A binder for this winged helix-turn-helix domain-containing protein from Lachnospiraceae has to match a chemically mixed surface. The site combines helices rich in glutamate, a patch of aromatic side chains, and a loop where an arginine sits between valines. Covering it means taking water away from charged and nonpolar groups at once.

Target sequence: MTVRELALNLADMTVHYGGHREELTKNESRILACLMRKELWTKEEIVEDLWSNSLYIDENTLYVNINRLRDKLKRMGAEGFIRTVRGVGYRL

Starting design, a 66-residue helical minibinder: SRARERRLMPRFNELEAQRRELRQALHEAKQNGDEEAVRRVQAEYNAVKEEISVALRALLEEREAQ

Modelled complex:
Amino acid sequence: MTVRELALNLADMTVHYGGHREELTKNESRILACLMRKELWTKEEIVEDLWSNSLYIDENTLYVNINRLRDKLKRMGAEGFIRTVRGVGYRL
Amino acid sequence: SRARERRLMPRFNELEAQRRELRQALHEAKQNGDEEAVRRVQAEYNAVKEEISVALRALLEEREAQ
């Protein structure tokens, strides 16, 4: 799946951007897939989607995984792609 | 306005807290095989989701107007 030239491969859990490649965990892959499907996700919506896929995280774990995703995207030249919407959630 | 946003945020937070509790209750009901509880909690969950959609739209519209 591709959004803003980010290409996510869910089969091997890799993300590609600008000729760079990063490996993602299951949580990171699922979170990124959420953010790529629609413009805005509330924190609870993301957690719910992960629970539906047997990934039982809480808000603190979501926060940690978002920051790890941000670090990986930064290494690829996609810094700032994941934006926080204050008090609500995240968007691309 | 900022005053309207300050009233909308608590409503949104309350609804999201309700959704979180219902997500946990739904998970427990499914684990227990309690089909009646699953139906009841699922219906409550769906209703809260509709209220959240309305509250979120109002909150975001208020932020855009600022």

All structures and binding effects described here are computed estimates, and only experiments could confirm them. Each round applies its edits to the best design so far, called the reference, and is compared with it.

## Round 1: R20K and R63W

Together, R20K in helix 1 and R63W in helix 2 rank far worse than the starting design. In that design, binder Arg20 lies against target Glu44 and forms a salt bridge with target Glu59, while binder Arg63 hydrogen-bonds to the backbone of target Arg86. Lysine keeps the charge and tryptophan adds a bulky ring, but neither has arginine's guanidinium group. The variant cannot be placed reliably on the target, and the two effects cannot be separated.

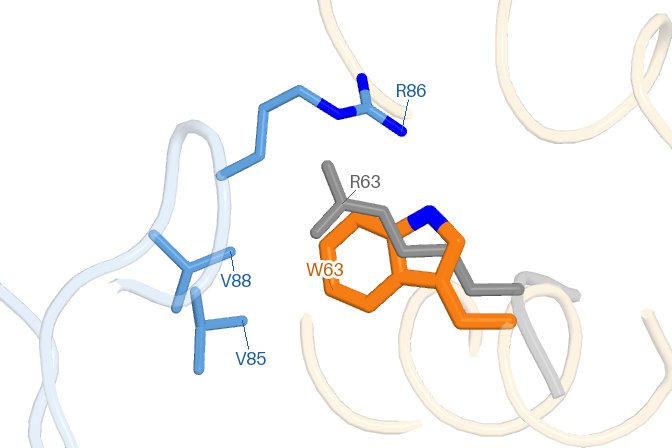
R63W, overlaid on the earlier pose, with the old side chain in gray, the new one in orange, and target Val85, Arg86 and Val88 in blue. Throughout, dashed lines are the polar contacts of just the one model drawn; the text goes by what most predictions agree on, which may be fewer bonds.

## Round 2: R63E

R63E alone is computed to be strongly unfavorable. Binder Arg63 rests against target Arg86, so reversing its charge might seem to relieve a repulsion. Yet Glu63 finds no lasting partner, and the salt bridge from binder Glu5 to target Arg86 disappears too. Glutamate cannot donate a hydrogen bond as arginine does, which suggests that the backbone bond and packing outweigh the cost of neighboring positive charges.

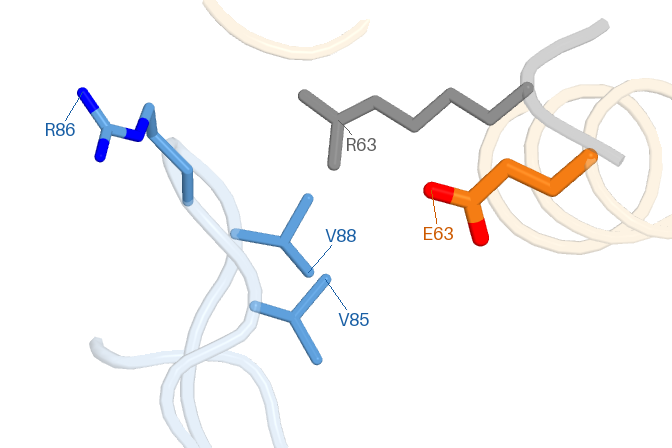
R63E beside target Val85, Arg86 and Val88.

## Round 3: H27L

The helix 1 edit H27L comes out far behind in the prediction. Binder His27 lies against both Trp51 and Tyr56 of the target, whereas Leu27 here reaches only the tryptophan. Added packing between binder Glu16 and target Glu44 does not compensate. A flat, polar ring probably suits this aromatic patch better than a branched aliphatic side chain.

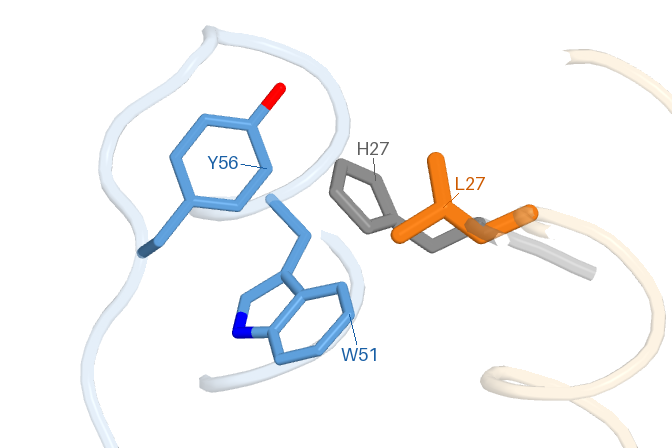
H27L next to target Trp51 and Tyr56.

## Round 4: E5R, M9L and L56I

Combining E5R, M9L and L56I is expected to hurt greatly. The original residues all meet one stretch of the target: binder Glu5 pairs with its Arg86, binder Met9 covers its Gly87, and binder Leu56 touches its Val88. No dependable binding arrangement emerges for the variant. Putting a positive charge opposite target Arg86 is a plausible cause, although the two changes in hydrophobic shape may also contribute.

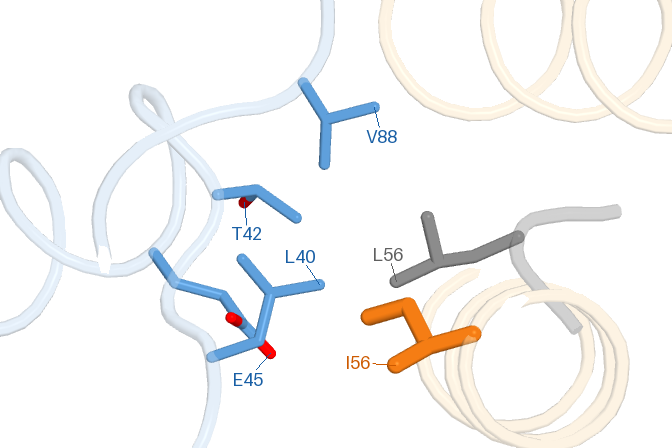
L56I among target Leu40, Thr42, Glu45 and Val88.

## Round 5: E5L, E16Y and R20I

With E5L, E16Y and R20I, the design is far inferior by the score. These helix 1 edits remove the groups that form salt bridges with target Arg86 and Glu59, along with the binder Glu16 carboxylate that hydrogen-bonds to target Thr42. The position of the variant on the target is uncertain. Its more hydrophobic face may leave polar target groups without partners.

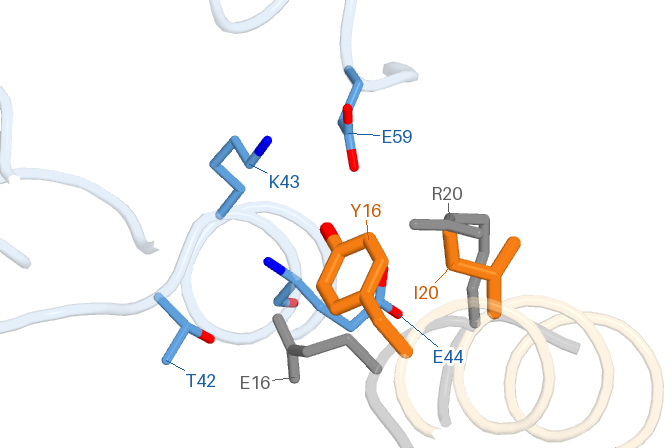
E16Y and R20I, superimposed on the earlier pose, near target Thr42, Lys43, Glu44 and Glu59.

## Round 6: R20S and R23E

The pair R20S and R23E ranks much worse. Binder Arg23 extends from helix 1 across target Glu44, Val47, Glu48 and Trp51, forming a salt bridge with Glu44, while binder Arg20 pairs with target Glu59. The variant yields no trustworthy complex. Removing both positive charges and adding a negative one probably sets the helix against this acidic surface.

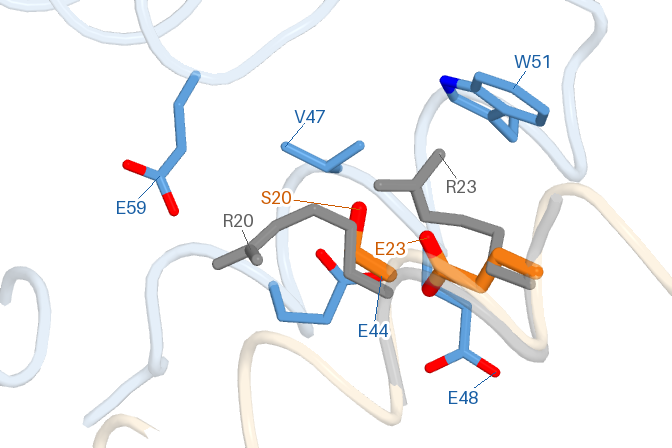
R23E and R20S, laid onto the earlier pose, with target Glu44, Val47, Glu48, Trp51 and Glu59.

## Round 7: E51Q and I52S

E51Q and I52S, both in helix 2, come out ahead in the prediction. Neither binder position keeps a steady contact with the target, before or after. One edit removes a negative charge and the other replaces a hydrophobic side chain with a small polar one, but the contacts do not explain the gain. Both are carried forward in the new reference.

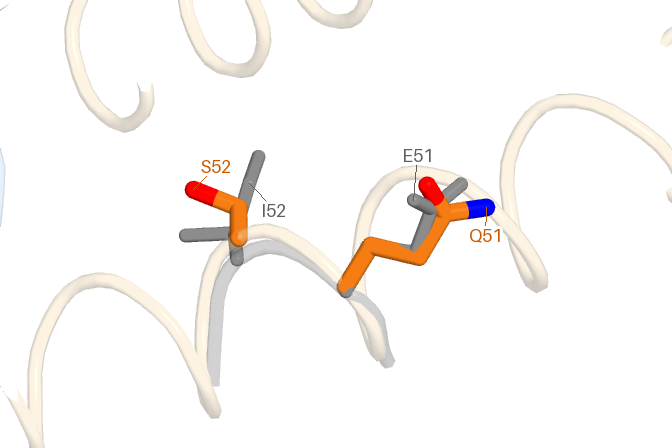
E51Q and I52S on the binder, with no target residue close enough to be drawn.

## Round 8: E16D, R19N and L56Y

The set E16D, R19N and L56Y is computed to be unfavorable. The shorter binder Asp16 loses the hydrogen bond to target Thr42 and sits near the like charge of target Glu59. Binder Arg19 forms salt bridges with target Glu45 and Glu48 in the current reference, whereas Asn19 retains only the packing against target Glu44.

Binder Tyr56 meets target Leu40 and Thr42 instead of Val88, and binder Tyr45 loses its hydrogen bond to target Glu48. The depleted polar network is a likely reason, though no single edit is isolated.

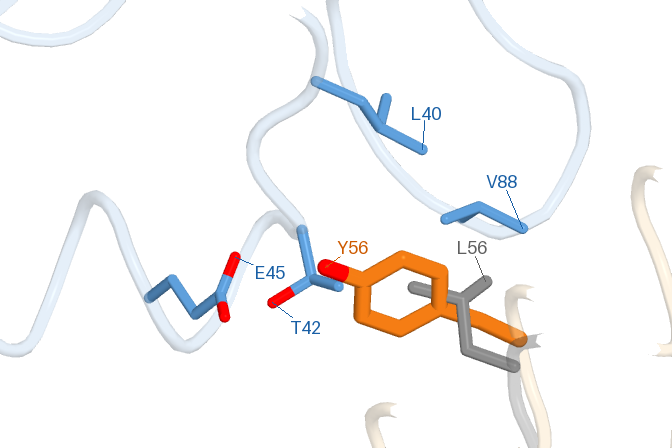
L56Y with target Leu40, Thr42, Glu45 and Val88.

## Round 9: L56A and L60V

L56A and L60V together are expected to hurt. On helix 2, binder Leu56 and Leu60 rest against target Val88 and Leu40, respectively. Their smaller replacements only graze the target, Ala56 at its Thr42 and Val88, and Val60 at its Leu40, Val85 and Arg91. Binder Glu64 gains a salt bridge with target Arg91, but this apparently does not repay the loss of close hydrophobic packing.

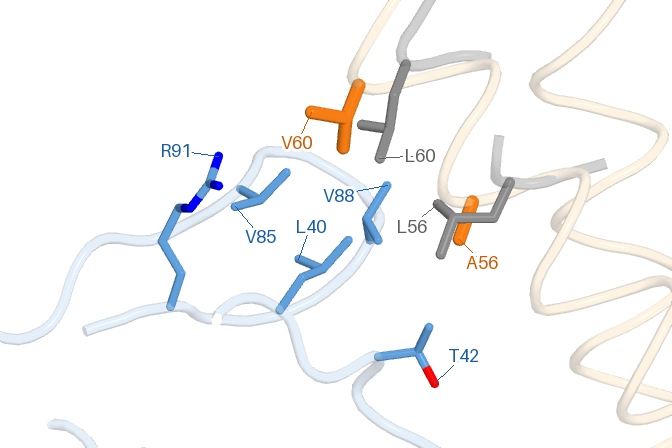
L56A and L60V facing target Leu40, Thr42, Val85, Val88 and Arg91.

## Round 10: R63L

By the score, R63L is far inferior to the reference. Binder Leu63 merely brushes target Val85, giving up arginine's packing and backbone hydrogen bond at target Arg86. As in round 2, binder Glu5 also loses its salt bridge to that residue. Since an acidic and a nonpolar replacement fare alike, the position seems to depend on arginine's reach and hydrogen-bond donors.

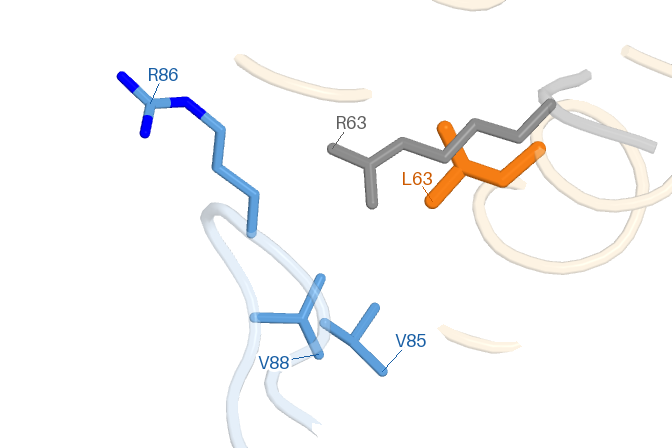
R63L near target Val85, Arg86 and Val88.

## Round 11: R20N and H27L

Pairing R20N with H27L gives a design that ranks worse. Binder Asn20 has no salt bridge with target Glu59 and scarcely reaches target Glu44. Binder Leu27 this time contacts both target Trp51 and Tyr56, so leucine does not always forfeit the tyrosine. The drop is smaller than in round 3, but the reference differs and a second edit is present, leaving each edit's share unknown.

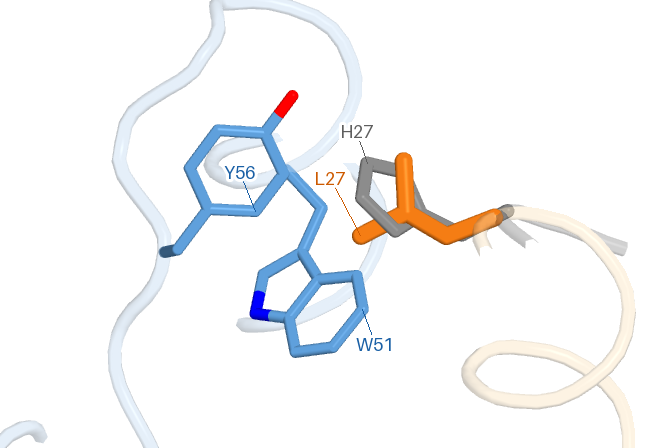
H27L alongside target Trp51 and Tyr56.

## Round 12: R20Q, R23N and Y45N

R20Q, R23N and Y45N put the design far behind in the prediction. Neutral amides replace the binder arginines that pair with target Glu59 and Glu44, as well as the binder tyrosine that hydrogen-bonds to target Glu48. The resulting complex is too uncertain for contacts to be assigned. Amides can form hydrogen bonds, but they probably lack the reach and charge to hold this glutamate cluster.

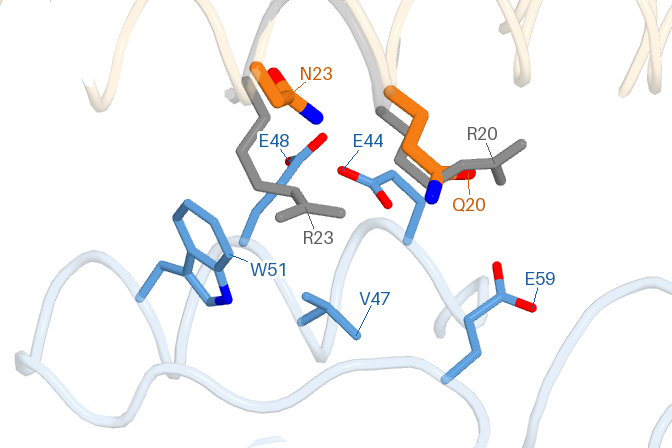
R23N and R20Q, overlaid on the earlier pose, with target Glu44, Val47, Glu48, Trp51 and Glu59.

## Round 13: Y45K

The single edit Y45K in helix 2 is computed to be favorable. Binder Tyr45 lies against target Glu48 and hydrogen-bonds to it, whereas Lys45 forms a salt bridge with the same residue. A flexible, positively charged side chain appears to complement this acidic region better than a neutral phenol. Y45K joins E51Q and I52S in the reference.

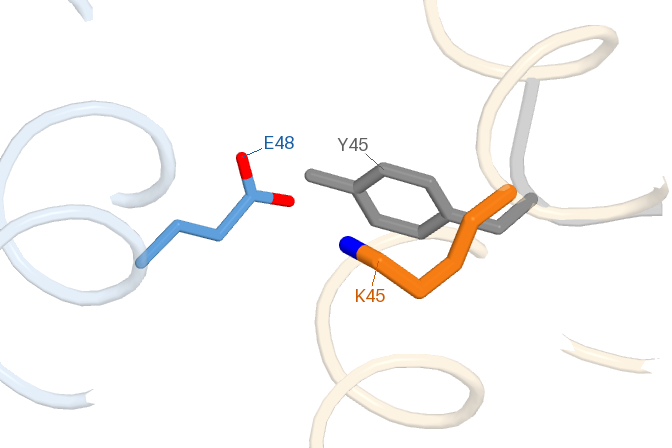
Y45K opposite target Glu48.

## Round 14: E16L and R23I

E16L with R23I is expected to hurt severely. The edits remove the hydrogen bond from binder Glu16 to target Thr42 and the salt bridge from binder Arg23 to target Glu44, and no reliable placement is found. Although binder Arg23 also touches target Val47 and Trp51, the result suggests that hydrophobic bulk alone cannot replace this pair of charged residues.

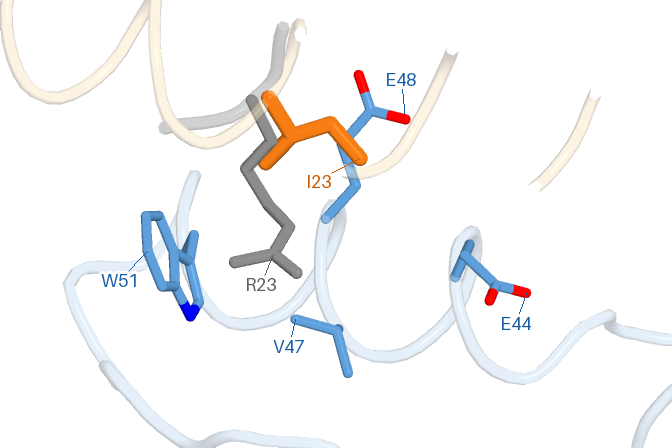
R23I amid target Glu44, Val47, Glu48 and Trp51.

## Round 15: M9Q, K49V and E50A

The variant carrying M9Q, K49V and E50A is superior by the score. In the reference, binder Met9 on helix 1 only skims target Arg86 and Gly87. Gln9 settles against that glycine and hydrogen-bonds to its backbone, which is accessible because glycine has no side chain. Binder Arg19 also gains packing against target Glu48.

Binder positions 49 and 50 in helix 2 have no persistent target contact in either design. The new hydrogen bond is a reasonable explanation, but M9Q is not tested alone. All three edits enter the reference.

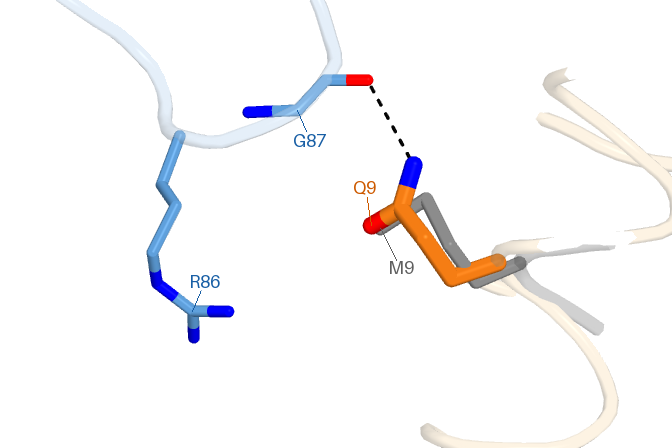
M9Q beside target Arg86 and Gly87.

## Round 16: F12D and R63N

F12D and R63N are computed to be highly unfavorable in combination. Binder Phe12 on helix 1 covers target Thr42 and Val88, and binder Arg63 holds the backbone of target Arg86. The variant has no well-defined position on the target. Aspartate puts a charge where a nonpolar ring sat, and asparagine may be too short to reach the loop, so either edit or both could be responsible.

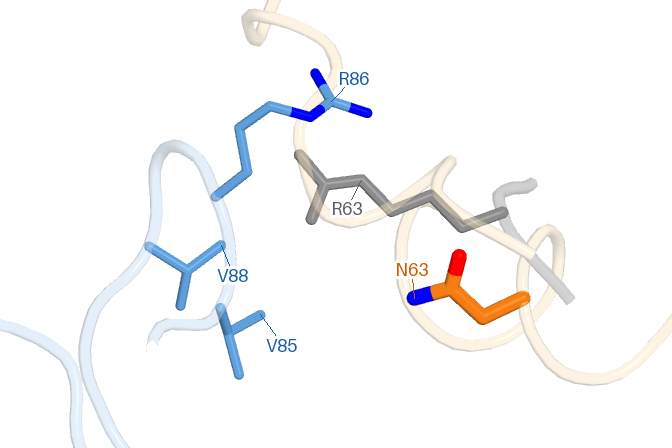
R63N, superimposed on the earlier pose, with target Val85, Arg86 and Val88.

## Round 17: R23E

On its own, R23E ranks far worse than the reference. Binder Arg23 pairs with target Glu44 and spans target Val47, Glu48 and Trp51, while the glutamate variant gives no credible complex. Unlike round 6, this round leaves binder Arg20 intact, so the one charge reversal is enough to disrupt the predicted binding. Repulsion from target Glu44 and Glu48, together with lost packing, is the likely cause.

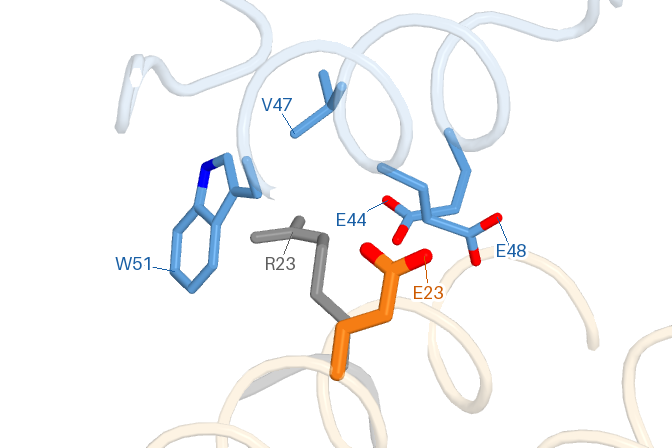
R23E, laid onto the earlier pose, facing target Glu44, Val47, Glu48 and Trp51.

## The resulting design

The best design overall is the reference from round 15, carrying M9Q, Y45K, K49V, E50A, E51Q and I52S. It ranks far better than the starting design, and its interface is predicted with confidence.

Final sequence: SRARERRLQPRFNELEAQRRELRQALHEAKQNGDEEAVRRVQAEKNAVVAQSSVALRALLEEREAQ

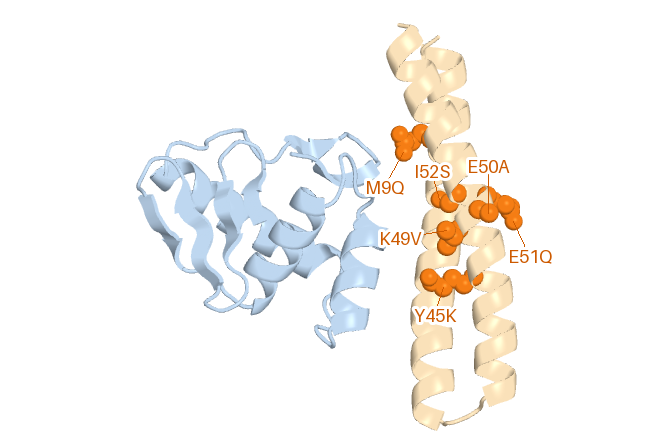
The whole final complex, with the target in pale blue, the binder in pale orange, and side chains that differ from the start as orange spheres.

## What the predictions favor

Opposite the target's acidic helices, the predictions favor long, positively charged side chains. Binder Arg23 pairs with target Glu44, binder Arg20 with target Glu59, and binder Arg19 and Lys45 with target Glu48. Single edits support the choices at positions 23 and 45, while the evidence at 19 and 20 comes only from combinations. Nearby, binder His27 is preferred to leucine against target Trp51 and Tyr56.

At the target's Arg86 and Gly87 loop, the favored side chains can hydrogen-bond to the backbone: binder Arg63, despite the like charge beside it, and less certainly binder Gln9. Binder Glu5 adds a salt bridge there, and binder Glu16 supplies a hydrogen bond to target Thr42. Sizeable nonpolar residues, binder Phe12, Leu56 and Leu60, cover the patch formed by target Leu40, Thr42 and Val88.

The predictions disfavor glutamate at binder position 23 and every tested replacement of binder Arg63. They also weigh against combinations that shrink the helix 2 leucines or trade the charged residues of helix 1 for shorter polar or hydrophobic ones.